# Designing a minibinder against Nocardia immunity protein 35

How can a small helical protein grip a surface made largely of loops? This site on immunity protein 35, from a polymorphic toxin system of Nocardia, mixes aromatic rings, prolines and leucines with exposed backbone groups and charged side chains. A binder must cover the greasy parts while giving the polar groups partners to replace the water they lose.

The target sequence is: MAAVDTMDIHAYPTECTTPVTLAEAERLTERYLSFDDDAGRGIANRITEFDTCFVVVAIFTPPPATENRTPPSPLPIGGTVSTIDKATGAITLWPTYPPDLVAEHHAAAVRTNRLIIEETWPASS

The starting binder, 74 residues long, is: PSEEELEKLARLNVERNIRILLRFKKDDDDDDDEEKRFIKKFLRQQLKMYKSAPDKYKRYSRLYIKYLESLLSQ

A model of the two together, with the target as the first chain:
């Protein structure tokens, strides 16, 4: 009984070149998923590539921005999680789950035609 | 992390998702009723996804569910 496997996943359109490369995913992240005050609020985006999407996590308590630190612990559990669909560039906002779980659900939605790309962002009407 | 810290994080995460959805809102912010409707639609979708969480994330999802339900009851 997997209710999430039958749920439509709503994505919002972007202006992009497809299929989306890492460089394009970085541009889309800056344009659609970042804000000018992120650094002042301690927010950094991290992008991880998967087969059907890039997963973007906005982490609210990033490590200090220094280049001489040992690597931080694994990413905190809590961060906003988004996907950028590689085929279309469309963006979905997800629950705050680990990236590999989100990517698994995204791939399932693509395989079963449950990724519904809206015509516009909700607030752009 | 403490329960209080996790609750704060849940609020920050939900608020950021709303901010992303409103990113292209025009400078005339007077259509509060339409804005409230699509925010509630988004929150209901998020709530449905959190309620479908795998068992190992159920404790964590409960904090988000609590907060989302409180927002929808306003």
């Amino acid at each position: 009984m997997a209710a999430v496997d039958t749920m439509d996943i709503h994505a919002y359109p972007t202006e992009c070149t497809t299929p989306v490369t890492l460089a394009e995913a970085e541009r889309l992240t800056e344009r659609y998923l970042s804000f000018d005050d992120d650094a002042g609020r301690g927010i950094a985006n991290r992008i991880t590539e998967f087969d059907t999407c890039f997963v973007v996590v906005a982490i609210f308590t990033p490590p200090p921005a220094t280049e001489n630190r040992t690597p931080p612990s694994p990413l905190p559990i809590g961060g906003t999680v988004s996907t950028i669909d590689k085929a279309t560039g469309a963006i979905t906002l997800w629950p705050t789950y680990p990236p590999d779980l989100v990517a698994e659900h995204h791939a399932a939605a693509v395989r079963t035609n449950r990724l519904i790309i809206e015509e516009t962002w909700p607030a752009s009407s | 992390p403490s329960e209080e810290e996790l609750e704060k994080l849940a609020r920050l995460n939900v608020e950021r998702n709303i901010r992303i959805l409103l990113r292209f809102k025009k400078d005339d912010d007077d259509d509060d009723d339409e804005e409230k409707r699509f925010i509630k639609k988004f929150l209901r979708q998020q709530l449905k996804m959190y309620k479908s969480a795998p068992d190992k994330y159920k404790r964590y999802s409960r904090l988000y569910i609590k907060y989302l339900e409180s927002l929808l009851s306003q």

Every statement about binding here rests on a computed assessment of a modelled structure, and nothing is measured.

In the starting model, binder helix 1 lies across target F35, F60 and T80, and the following loop meets target Y32 and W121. Helix 2 runs past target L93, P95 and M7, while helix 3 reaches target T96 and P98. Each design is compared with the parent sequence, meaning the best one so far, and its mutations carry forward only if it is predicted to bind better. Residues belong to the binder unless identified as the target's.

## The first loop and helix 2

Is the F24->H variant likely to gain or lose affinity? Likely neither; predicted affinity holds. Histidine lies against target Y32 and W121 just as phenylalanine does, which suggests that a smaller, more polar ring can serve beside these aromatic residues.

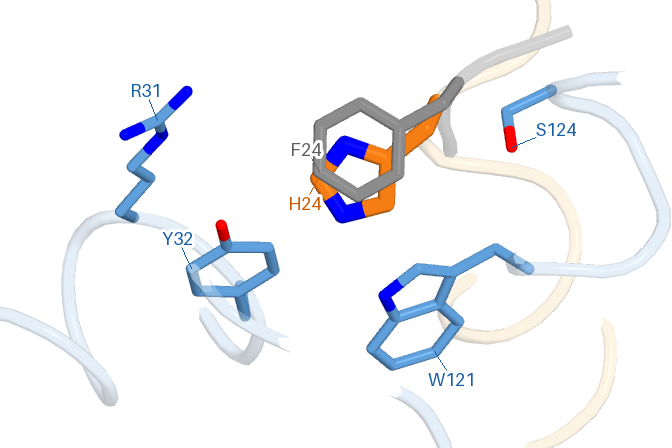
F24->H is shown with the old side chain in gray, the new one in orange, and target R31, Y32, W121 and S124 in blue. These views use one predicted model apiece and draw its polar contacts as dashes; the description keeps to bonds found in a majority of the models.

Does the design with F38->M and F42->W gain or lose affinity? Neither; computed affinity is about the same. Methionine keeps the contact with target P122 and adds target A123, while tryptophan rests on target L93 as F42 does. The larger ring finds no new partner.

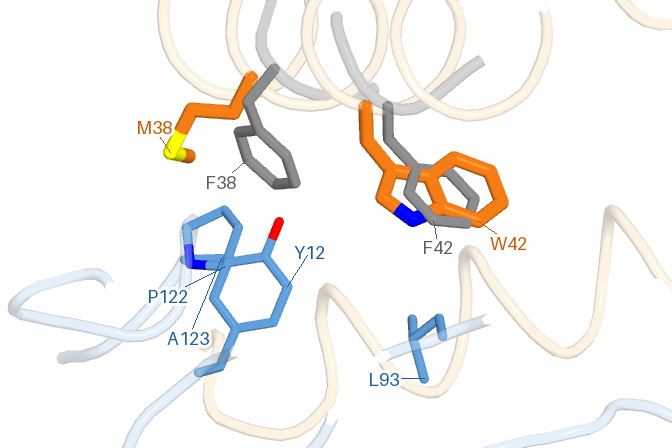
F38->M and F42->W appear with target Y12, L93, P122 and A123.

Is it true that with R23->K and K48->E the binder no longer binds as well as the parent sequence? False; it is predicted to bind about as well. Lysine preserves arginine's hydrogen bonds to the backbone of target R31 and S34 and still lies along target Y32 and F35. Position 48 touches target M7 with either charge.

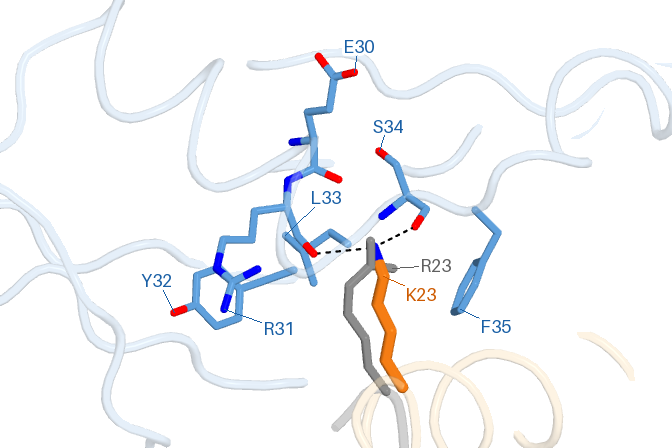
R23->K is shown beside target residues E30 through F35.

What happens to binding when the binder carries K48->A? It is expected to stay level. Alanine gives up most of the contact with target M7, so that contact seems to contribute little. Elsewhere, Y60 gains a hydrogen bond to the backbone of target T96.

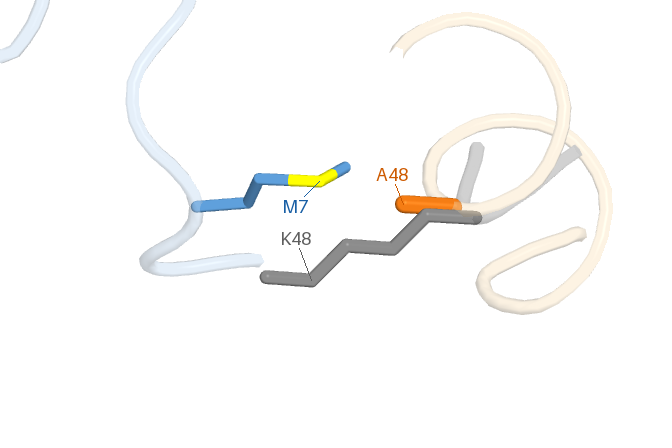
K48->A is shown with target M7.

## The face of helix 1

Do N13->T and R16->N improve binding, or are they a liability? Neither; the pair is neutral in the prediction. Threonine stays against target G79 but loses asparagine's contact and backbone hydrogen bond with target T80. Replacing R16 removes a salt bridge to target D38, a hydrogen bond to the backbone of target L33, and packing against target F35, A58 and T80. N16 instead hydrogen bonds to target T80. New contacts elsewhere, including L9 with target I77, may compensate, but the contacts do not fully explain this tolerance.

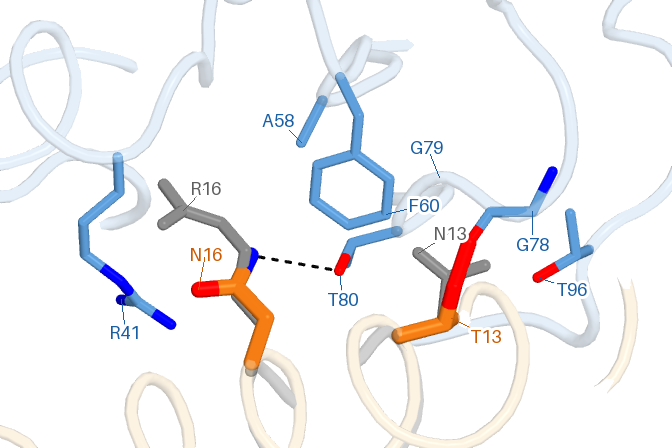
N13->T and R16->N appear with target A58, F60, G79 and T80.

Does L12->G make this a weaker binder? No, modelled binding is essentially unchanged. Glycine loses leucine's contact with target F60, and polar contacts rearrange elsewhere, including a new salt bridge from K41 to target E118. Either the leucine adds little or these changes offset its loss.

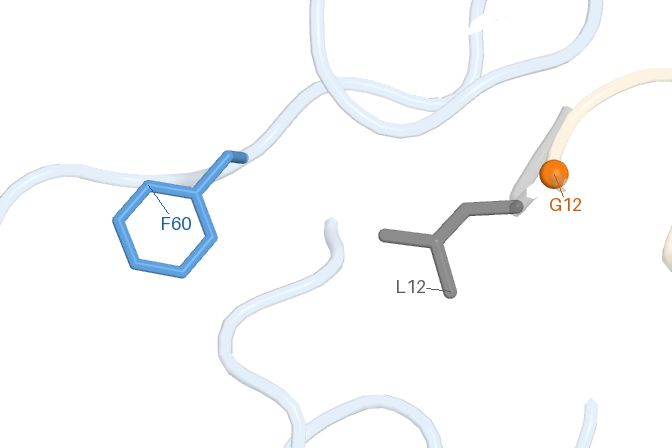
L12->G is shown next to target F60.

## The turn between helices 2 and 3

Is the variant with A53->T and P54->M likely to gain or lose affinity? It is predicted to lose a great deal. A53 only grazes target Y97, whereas threonine hydrogen bonds to it and also reaches target V4 and H105. Position 54 trades a glancing contact with target L101 for one with target Y97, and Y50 loses its hydrogen bond to the backbone of target T96. Added contacts evidently need not make a better design.

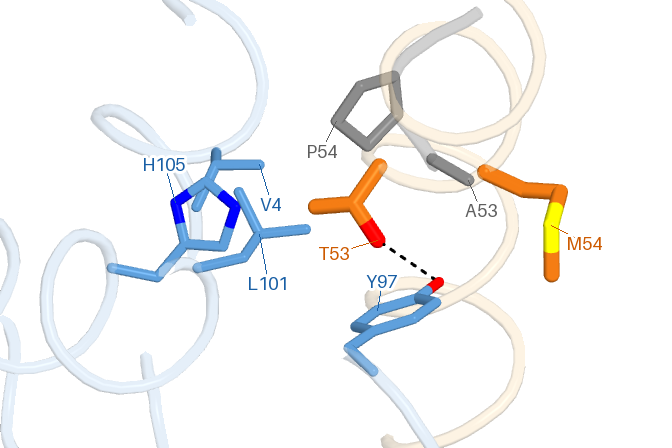
A53->T and P54->M appear with target V4, Y97, L101 and H105.

Does the P54->V variant gain or lose affinity? Its computed affinity falls sharply. Proline only brushes target L101 and valine has no lasting contact, which hardly explains so large a loss. Proline restricts backbone rotation, so it may set the turn that positions the neighboring helices. That inference fits both the valine and methionine results.

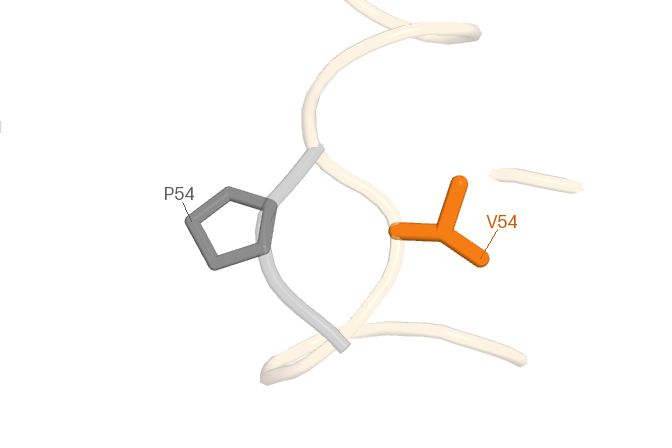
P54->V is shown with the old binder laid onto the new pose.

## Around target L93 and W121

Is it true that with K26->P and Q46->M the binder no longer binds as well as the parent sequence? False; it is predicted to bind better, and this design becomes the parent sequence. K26 has no stable partner, but proline settles against target W121. Methionine exchanges glutamine's hydrogen bond to the backbone of target L93 for packing across target L93, W94 and P95. Both mutations match nonpolar side chains to nonpolar surface, a plausible source of the gain, though neither can be credited alone.

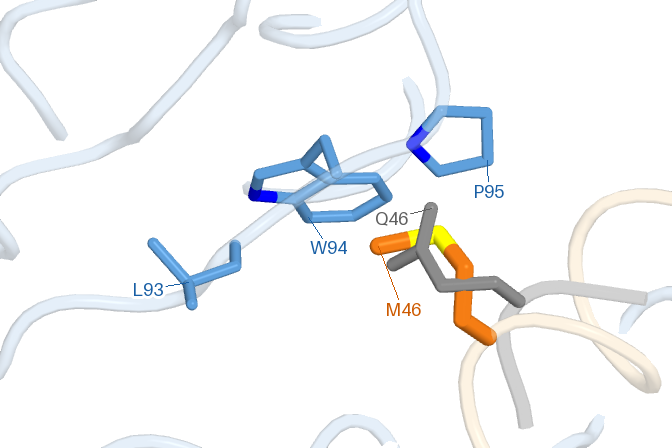
Q46->M is shown with target L93, W94 and P95.

What happens to binding when the binder carries I20->H and Y50->M? It is expected to deteriorate. Histidine keeps isoleucine's neighbors, target L33, F35 and L93, but brings polar atoms into a greasy patch. Methionine still meets target P95 and Y97 but lacks tyrosine's hydrogen bond to the backbone of target T96. Either mutation could be responsible.

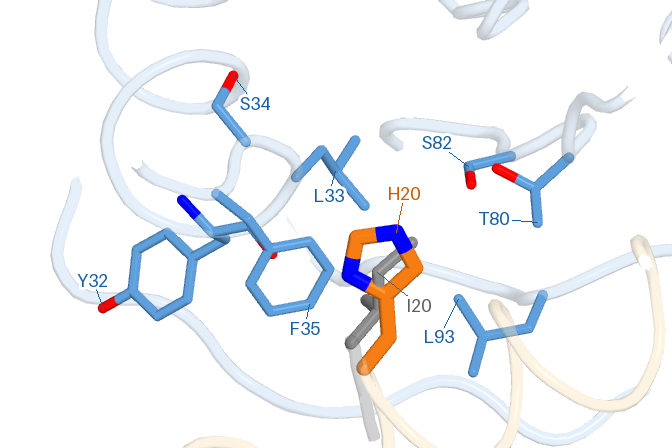
I20->H appears among target L33, F35, T80, S82 and L93.

Does K25->E improve binding, or is it a liability? It is a predicted liability. Lysine lies against target W121, while glutamate sits by target A123. That shift explains little by itself. Charge may matter more, since the target is acidic overall and carries E118 in this same stretch.

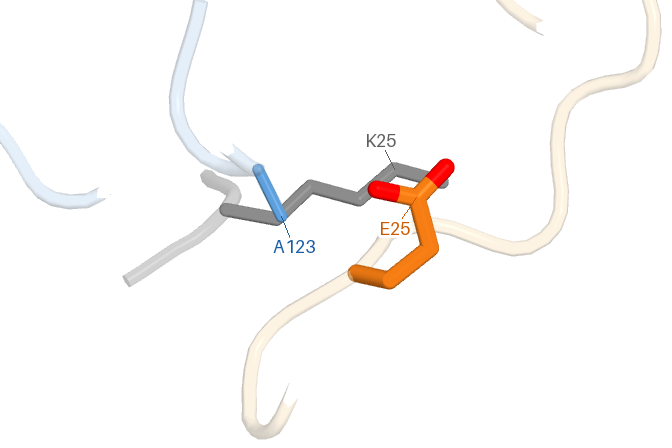
K25->E is shown near target A123, with the old binder laid onto the new pose.

## The ends of helix 2

Does S52->A make this a weaker binder? No, computed binding stays about the same. Serine skims target V4 and M7, while alanine sits against target A3 and V4. Closer contact with the target's N-terminal end brings no evident benefit here.

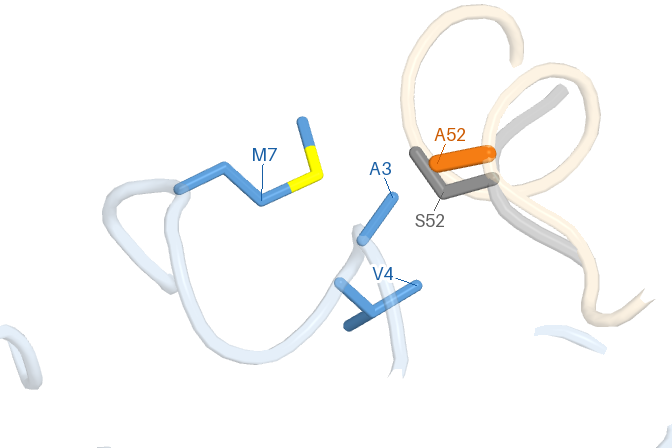
S52->A appears with target A3, V4 and M7.

Is the F38->I variant likely to gain or lose affinity? It is predicted to gain, and the mutation joins K26->P and Q46->M in the parent sequence. Phenylalanine contacts target Y12 and W121, whereas isoleucine meets target P122 and A123. Elsewhere, L21 picks up target L93 and Y60 picks up target I77, while Q45 leaves target H10. The compact, branched side chain may let the helices settle more favorably.

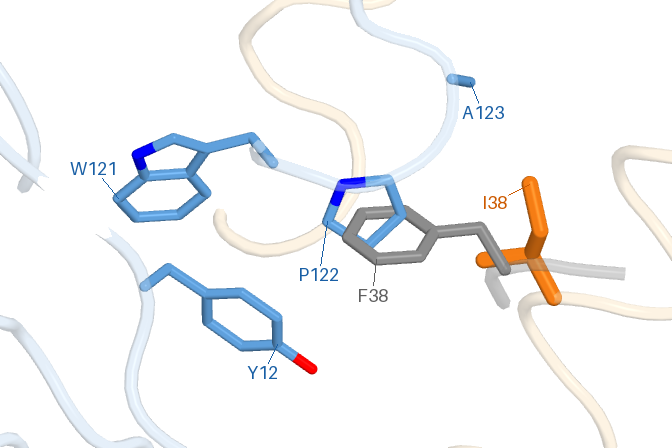
F38->I is shown with target Y12, W121, P122 and A123.

## The first loop and its flanking helices

Does the design with R23->K and M49->L gain or lose affinity? It loses affinity in the prediction. Leucine keeps methionine's contacts with target M7 and P95. Lysine retains target Y32, F35 and S34 as partners, but this time misses the hydrogen bond to the backbone of target R31. L9 also slips off target F60. The missing bond may matter, although a cost from leucine cannot be excluded.

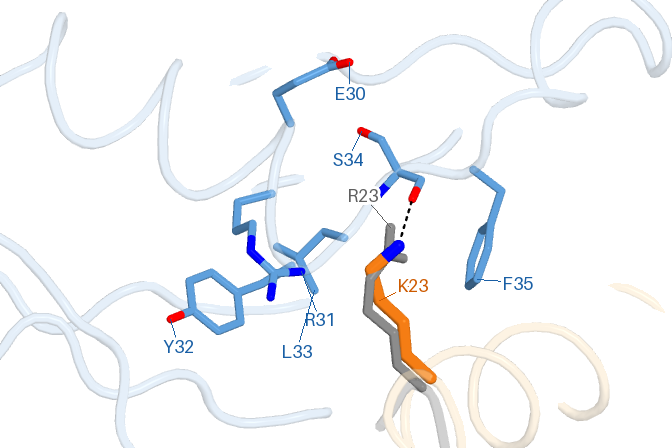
R23->K appears alongside target R31, Y32, S34 and F35.

Is it true that with F24->N the binder no longer binds as well as the parent sequence? True; it is predicted to bind less well. Phenylalanine nestles against target Y32, W121 and S124, while asparagine makes only faint contact with target A123 and S124. Given the tolerance for histidine in the starting binder, the useful feature seems to be a ring that reaches both aromatic partners.

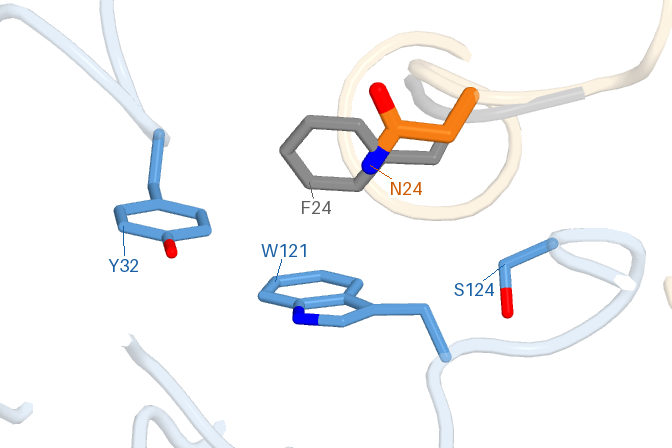
F24->N is shown with target Y32, W121 and S124.

What happens to binding when the current parent sequence takes K48->A? Predicted binding again stays level. The contact with target M7 fades, while P1 and L9 gain contacts with target I77. The lysine appears dispensable in both backgrounds.

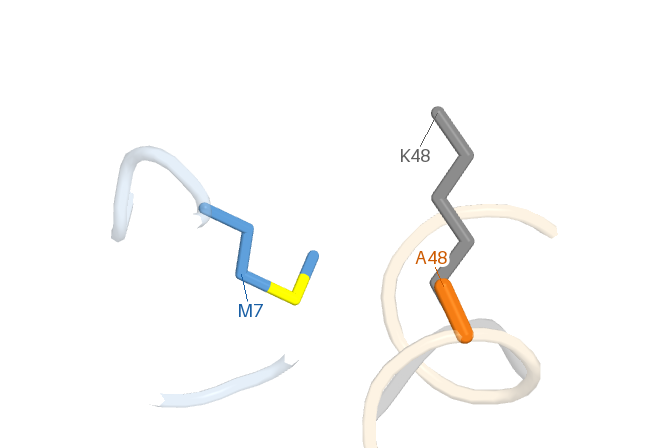
K48->A appears beside target M7.

Do L12->F and R23->K improve binding, or are they a liability? Together they are a computed liability. Phenylalanine keeps target F60 and adds target I43, but L9 loses target F60 and L21 loses target L93. Lysine again lacks the hydrogen bond to the backbone of target R31. The K23 designs that miss this bond fare worse and the one that keeps it holds level, which is suggestive, but none tests lysine alone.

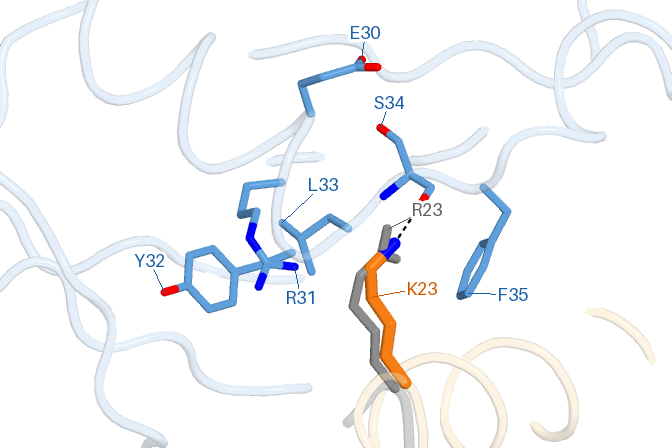
R23->K is drawn with the target segment from E30 to F35.

Do L21->I and F42->L make this a weaker binder? Yes, it is predicted to be far weaker. Isoleucine keeps the contacts with target Y12, L93 and P122, but L42 scarcely reaches target L93, on which F42 rests. Elsewhere, L9, I20 and Y60 lose target F60, W121 and I77, respectively. A gap left by the ring, or isoleucine's branching near the helix backbone, could disturb the fit, and this design cannot separate the two.

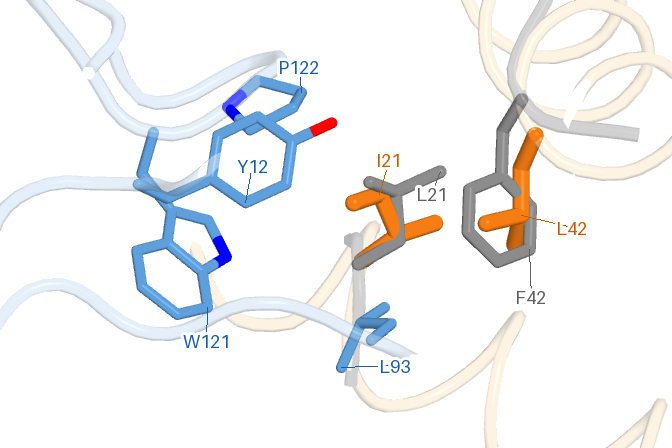
L21->I and F42->L appear with target Y12, L93, W121 and P122.

## The whole interface

The best design carries K26->P, F38->I and Q46->M. It is predicted to bind far better than the starting binder, and its interface is modelled with confidence.

Its sequence is: PSEEELEKLARLNVERNIRILLRFKPDDDDDDDEEKRIIKKFLRQMLKMYKSAPDKYKRYSRLYIKYLESLLSQ

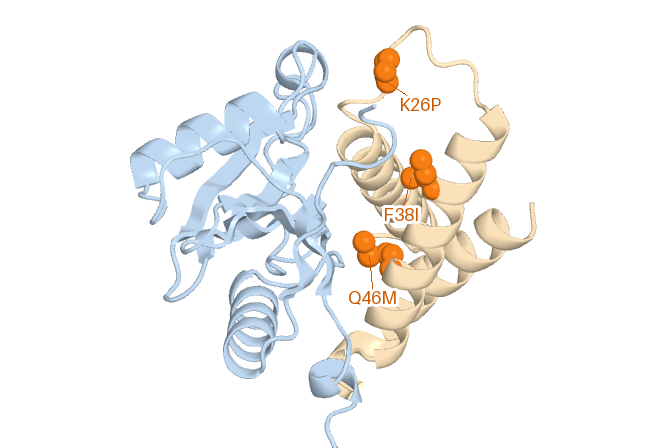
The final complex shows the target in pale blue and the binder in pale orange, with side chains that differ from the start as orange spheres.

The predictions favor nonpolar coverage of target L93 through P95 and target W121 through A123. On the binder, that means isoleucine at 38, proline at 26 together with methionine at 46, and retention of the L21 and F42 pair. Position 24 appears to need a ring facing target Y32 and W121.

Around this center, the predictions favor keeping nonpolar I20 along with Y50, which hydrogen bonds to the backbone of target T96. Arginine is the safer choice at 23 for reaching the backbone of target R31 and S34. These preferences come from paired mutations, so the individual assignments are tentative. Positions 48 and 52 tolerate the changes tried, as do 13 and 16 when changed together, and position 12 accepts glycine.

The predictions argue against replacing P54, putting glutamate at 25, removing the ring at 24, or combining isoleucine at 21 with leucine at 42. They favor well-fitted nonpolar side chains and a preserved turn over simply adding contacts.